User: The target is pyridoxamine 5'-phosphate oxidase from Cellvibrionales: MGSMSRDKREAFLAEPRIAVLALNEPDSGPLAVPVWYWYEPGGDLWFETQPESRKGRLLAVGTRVSLCVQETEAPLAYVSIEGPVIEIAEDDRELHEIPMAQRYLGEEEGLAYIENLPTTDSDWKRYIVRPERWRTMDGVI

The starting nanobody, numbered sequentially: QLQLVESGGGLVQAGGSMRLSCAASRNVEYLFMGWHRQAPGKQRELVAKIFLKTIEYADSVKGRFTISRDNTKNTVYLQMNSLKVEDTAVYYCAAAVRIDSENYWGQGTQVTVSS

Model: All structures and outcomes here are computed predictions, untested by experiment.

User: The first step combines binder replacements Tyr30His and Ile99Phe. In CDR1, Tyr30 rests on the target's helical Ala112, Tyr113 and Asn116; in CDR3, Ile99 meets target Ile18, Pro34, Val35 and Trp36. Is this a gain or a loss for binding?

Model: A predicted loss. No reliable pose emerges. Histidine may cover the helix poorly, or phenylalanine may crowd its site.

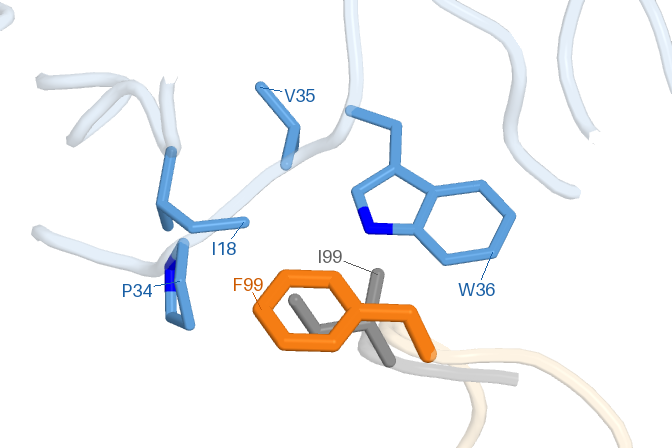
Ile99Phe (old side chain gray, new orange) with target Ile18, Pro34, Val35 and Trp36 (blue). Here and below, any dashes link polar atoms that lie close in one sampled model; the text goes by what most predictions agree on, which may be fewer bonds.

User: Next come Thr54Arg and Val97Arg. Thr54, in CDR2, has no stable contact; Val97 touches target Pro118 and hydrogen-bonds through its backbone to Tyr113. Where does this land relative to the running best?

Model: Below it, as modelled. Placement is uncertain, so contacts cannot explain why.

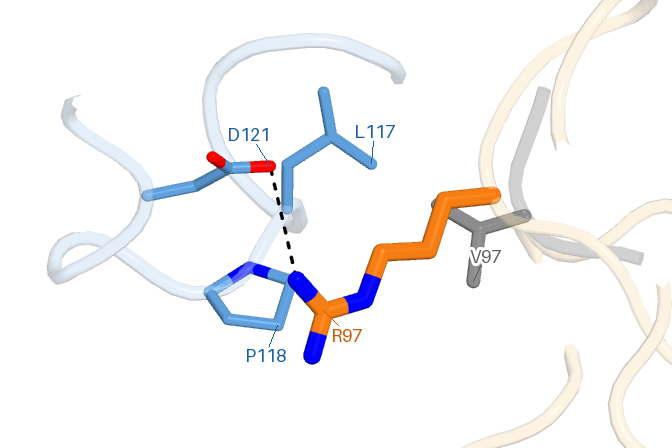
Val97Arg with target Leu117, Pro118 and Asp121.

User: Which way does binding move with Val97Leu and Arg98Ile? Beside Val97's contact with target Pro118, Arg98 forms salt bridges to target Glu97 and Asp121 and lies against Leu117 and Trp124.

Model: Downward, in the prediction. The pose is unresolved, but isoleucine cannot form salt bridges, a plausible cost.

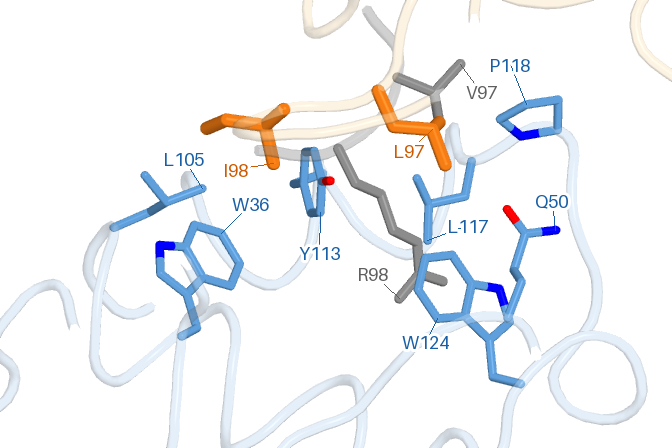
Arg98Ile and Val97Leu with target Tyr113, Leu117, Pro118 and Trp124.

User: Is binding gained or reduced with Glu29Tyr and Asp100Asn? Glu29 lacks a steady partner. Asp100 hydrogen-bonds to target Thr49, touches Trp124, and holds Lys55 through packing, a salt bridge and a backbone hydrogen bond.

Model: Gained, by prediction, and both replacements carry forward. Tyr29 hydrogen-bonds to target Glu109. Asn100 trades the salt bridge and Thr49 bond for contact with target Val35 and a hydrogen bond to Glu48's backbone. Binder Arg26 also bonds to target Asn116's backbone, while Ile99 loses target Ile18. Shedding negative charges may suit this acidic surface, though neither replacement is tested alone.

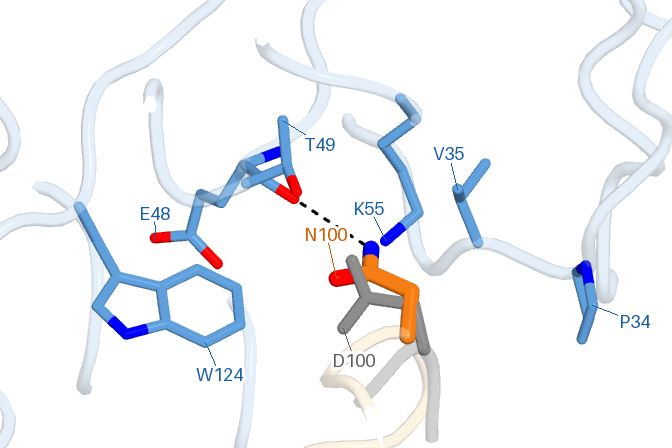
Asp100Asn with target Val35, Glu48, Thr49 and Lys55.

User: Tyr30Leu and Leu52Tyr change the tyrosine on the target helix and a CDR2 leucine touching target Leu105. Is the effect on affinity positive, negative or null?

Model: Negative, as computed. No convincing arrangement appears; losing the ring at 30 or adding bulk at 52 could be responsible.

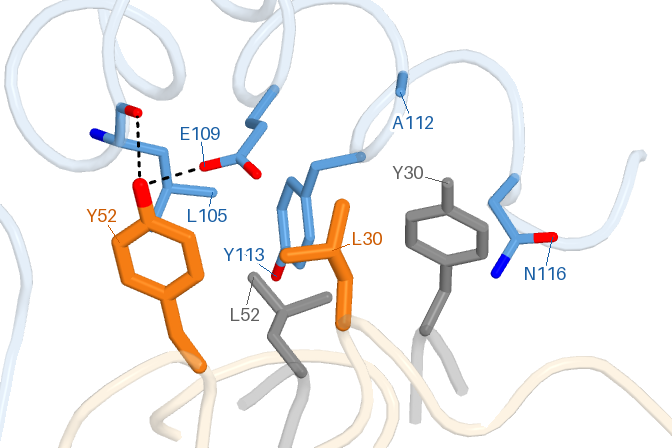
Tyr30Leu and Leu52Tyr with target Leu105, Ala112, Tyr113 and Asn116.

User: Would Asn100Gln with Glu102Leu be a gain or a loss? Asn100 contacts target Val35, Glu48, Lys55 and Trp124, while Glu102 grazes target Ser53 and Arg54.

Model: A large predicted loss, without a dependable pose. Glutamine's extra carbon may misplace the amide, though Glu102Leu could also contribute.

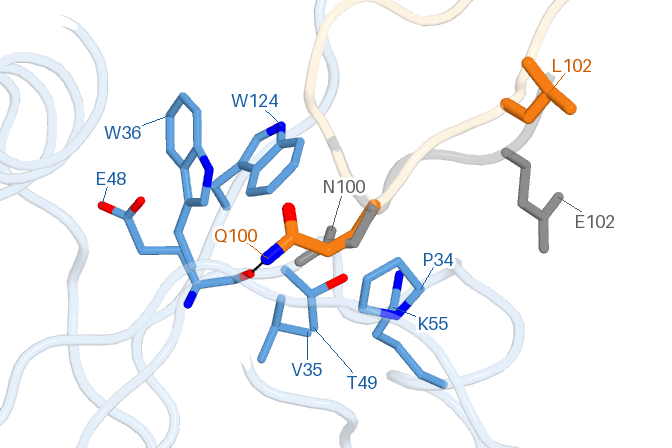
Asn100Gln and Glu102Leu with target Val35, Glu48, Lys55 and Trp124.

User: Where does Tyr30Gln alone land, replacing the ring against target Ala112, Tyr113 and Asn116?

Model: Far below the running best in predicted binding. The binder finds no clear placement. This isolated replacement suggests that the helix needs a broad aromatic face, which flexible, polar glutamine lacks.

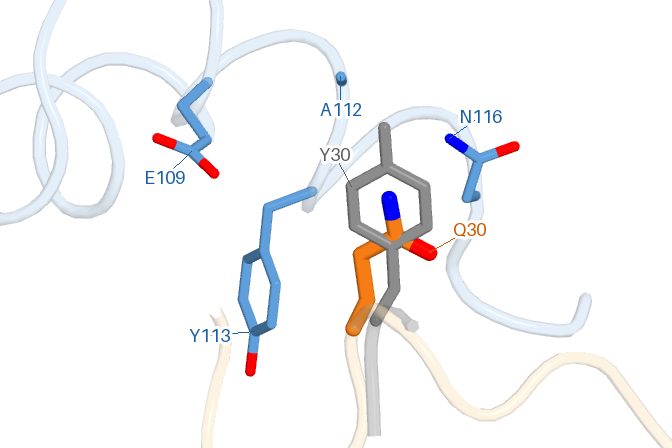
Tyr30Gln with target Glu109, Ala112, Tyr113 and Asn116.

User: Which way does binding go with Arg98Tyr and Asn100Leu? Arg98 now pairs with target Asp91, Glu97 and Asp121, and Asn100 bonds to target Glu48's backbone.

Model: Sharply downward, as modelled. No pose is trustworthy, but removing both a positive charge and a hydrogen-bonding amide probably leaves polar target groups unpartnered.

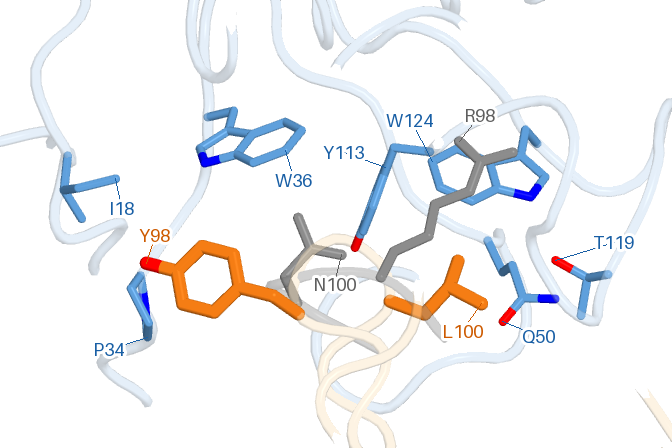
Arg98Tyr and Asn100Leu with target Pro34, Trp36, Tyr113 and Trp124.

User: Is binding gained or reduced with Ile99Thr? Ile99 currently leans on target Trp36.

Model: Reduced, by prediction. Threonine still touches Trp36, so the contacts alone do not explain it. A smaller, more polar side chain may bury that ring less favorably.

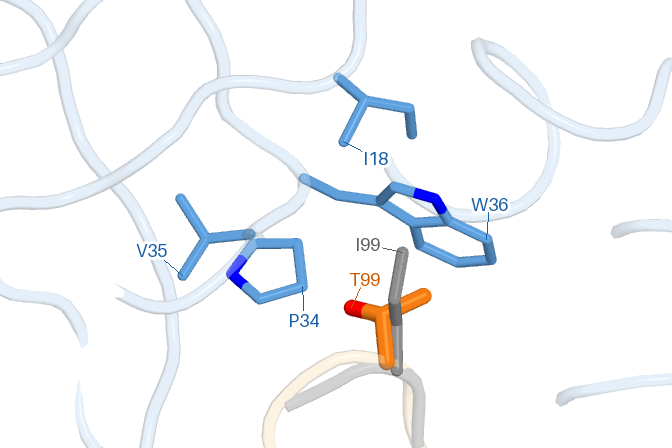
Ile99Thr with target Ile18, Pro34, Val35 and Trp36.

User: Leu52Val shortens the side chain touching target Leu105. What is the effect on affinity?

Model: Strongly positive in the prediction, giving a new running best. Val52 only brushes target Glu109. Elsewhere, Tyr30 gains a hydrogen bond to target Glu109, Phe51 reaches target Trp36 and Ile99 regains target Ile18, although Phe32 leaves target Tyr113. The smaller residue may let neighboring loops settle more snugly.

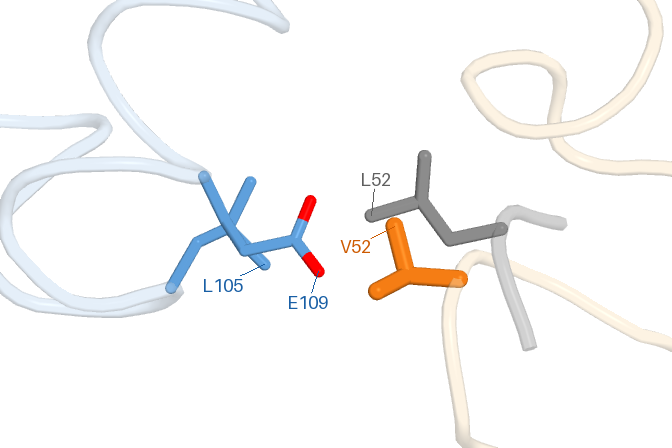
Leu52Val with target Leu105 and Glu109.

User: Are Tyr29Lys and Val52Leu together a gain or a loss? Tyr29 lies against and hydrogen-bonds to target Glu109, which Val52 skims.

Model: A predicted loss. Lys29 scarcely reaches Glu109 despite their opposite charges. Leu52 returns to target Leu105, and Phe51 loses target Trp36. Undoing the previous step probably contributes, leaving lysine's own effect uncertain.

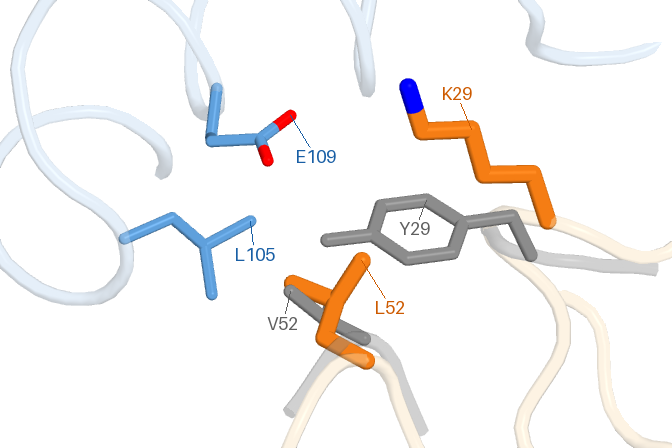
Val52Leu and Tyr29Lys with target Leu105 and Glu109.

User: Where does Val97Tyr with Asn103Leu land? Val97 touches target Pro118 and Asp121, with a backbone bond to Tyr113; Asn103 makes no lasting contact.

Model: Above the running best, as computed, so both are kept. Tyr97 retains the backbone bond and covers target Leu117 and Pro118, while Leu103 has no regular partner. Phe32 regains target Tyr113, but Tyr30 loses its bond to target Glu109 and Asn100 leaves target Trp124. The ring may suit this nonpolar stretch of loop, though its contribution is not isolated.

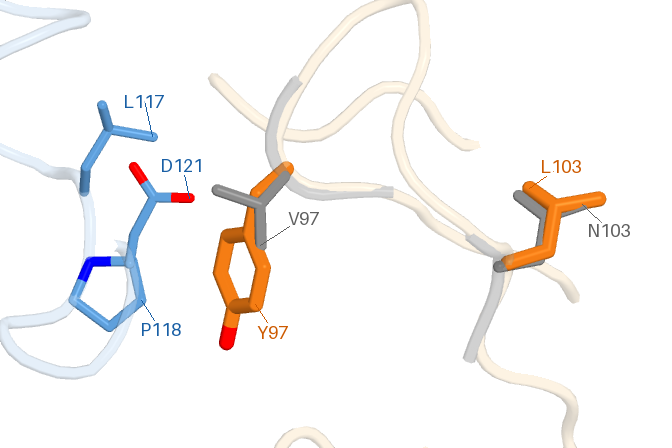
Val97Tyr and Asn103Leu with target Leu117, Pro118 and Asp121.

User: In which direction do Arg26Leu and Tyr30Thr move binding? Arg26 bonds to target Asn116's backbone and touches Pro118; Tyr30 spans target Ala112, Tyr113 and Asn116.

Model: Steeply downward, by prediction. Leu26 keeps only Pro118, and Thr30 only Tyr113. Ile99 loses target Val35. Thinner coverage of the helix likely outweighs a new salt bridge from binder Lys53 to target Glu109.

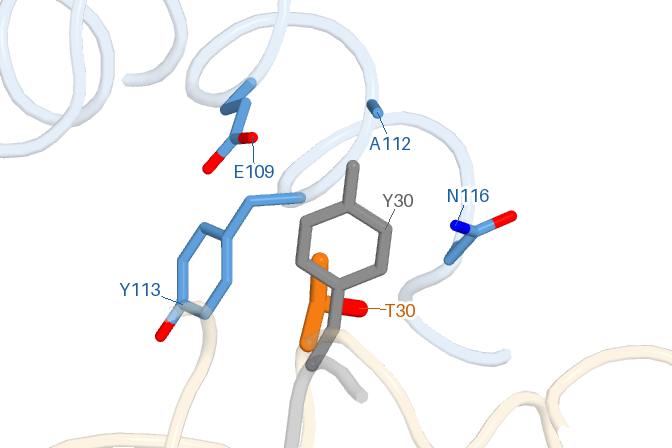
Tyr30Thr with target Glu109, Ala112, Tyr113 and Asn116.

User: Is binding gained or reduced with Phe51Ile and Ile99Leu? Phe51 meets target Trp36, Leu105 and Tyr113; Ile99 meets target Ile18, Pro34, Val35 and Trp36.

Model: Reduced, as modelled. Ile51 holds no steady contact, Leu99 misses Ile18, and Asn100 loses target Val35 and Glu48. Binder Tyr30, Phe32 and Val52 gain contacts with target Glu109, Trp36 and Leu105, respectively, apparently too little to offset the missing ring and altered branching.

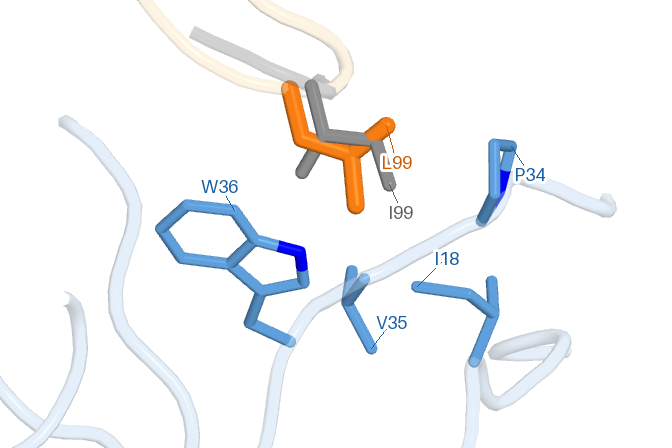
Ile99Leu with target Ile18, Pro34, Val35 and Trp36.

User: Is the effect of Tyr30Asn and Arg98Phe positive, negative or null? Tyr30 covers the target helix, and Arg98 pairs with target Glu48, Glu97 and Asp121.

Model: Strongly negative for predicted affinity, with no credible pose. Losing both the ring at 30 and the charge at 98 probably removes two anchors.

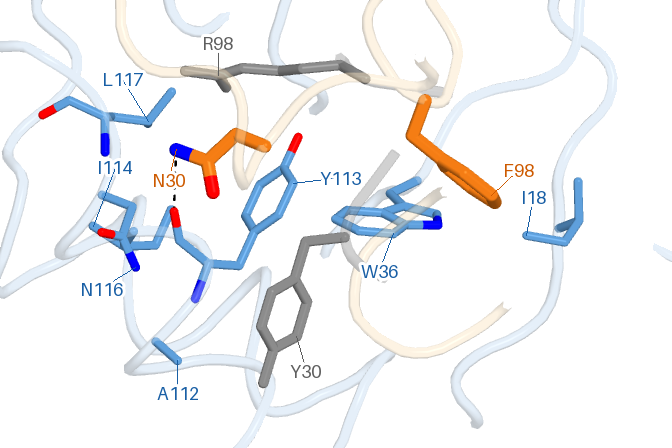
Arg98Phe and Tyr30Asn with target Ala112, Tyr113, Asn116 and Leu117.

User: Which design is best overall, and what does this target want?

Model: The best carries Glu29Tyr, Leu52Val, Val97Tyr, Asp100Asn and Asn103Leu. It is predicted to bind far better than the start, with moderate confidence in its interface.

Its sequence: QLQLVESGGGLVQAGGSMRLSCAASRNVYYLFMGWHRQAPGKQRELVAKIFVKTIEYADSVKGRFTISRDNTKNTVYLQMNSLKVEDTAVYYCAAAYRINSELYWGQGTQVTVSS

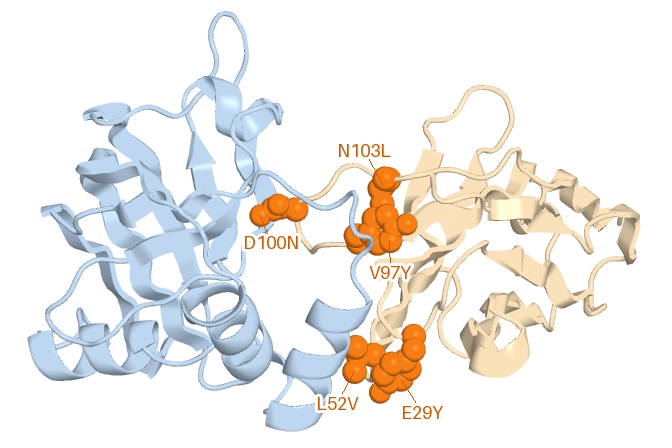
The final complex, with the target pale blue, the binder pale orange and changed side chains as orange spheres.

The predictions favor binder aromatics around target Tyr113: Tyr30 most clearly, supported by Phe32 and Phe51. In CDR3, they favor positive Arg98 among the target's acidic residues and hydrophobic Ile99 against target Trp36. At binder position 52, valine does much better than leucine despite touching less.

With evidence only from paired replacements, they also favor Tyr97 over target Leu117 and Pro118, and hydrogen bonds from Arg26, Tyr29 and Asn100 to target Asn116, Glu109 and Glu48, respectively.

They argue against a flexible polar residue at 30, a small polar one at 99 and extra bulk at 52, and, less directly, against removing the charge at 98, the ring at 51 or the short amide at 100.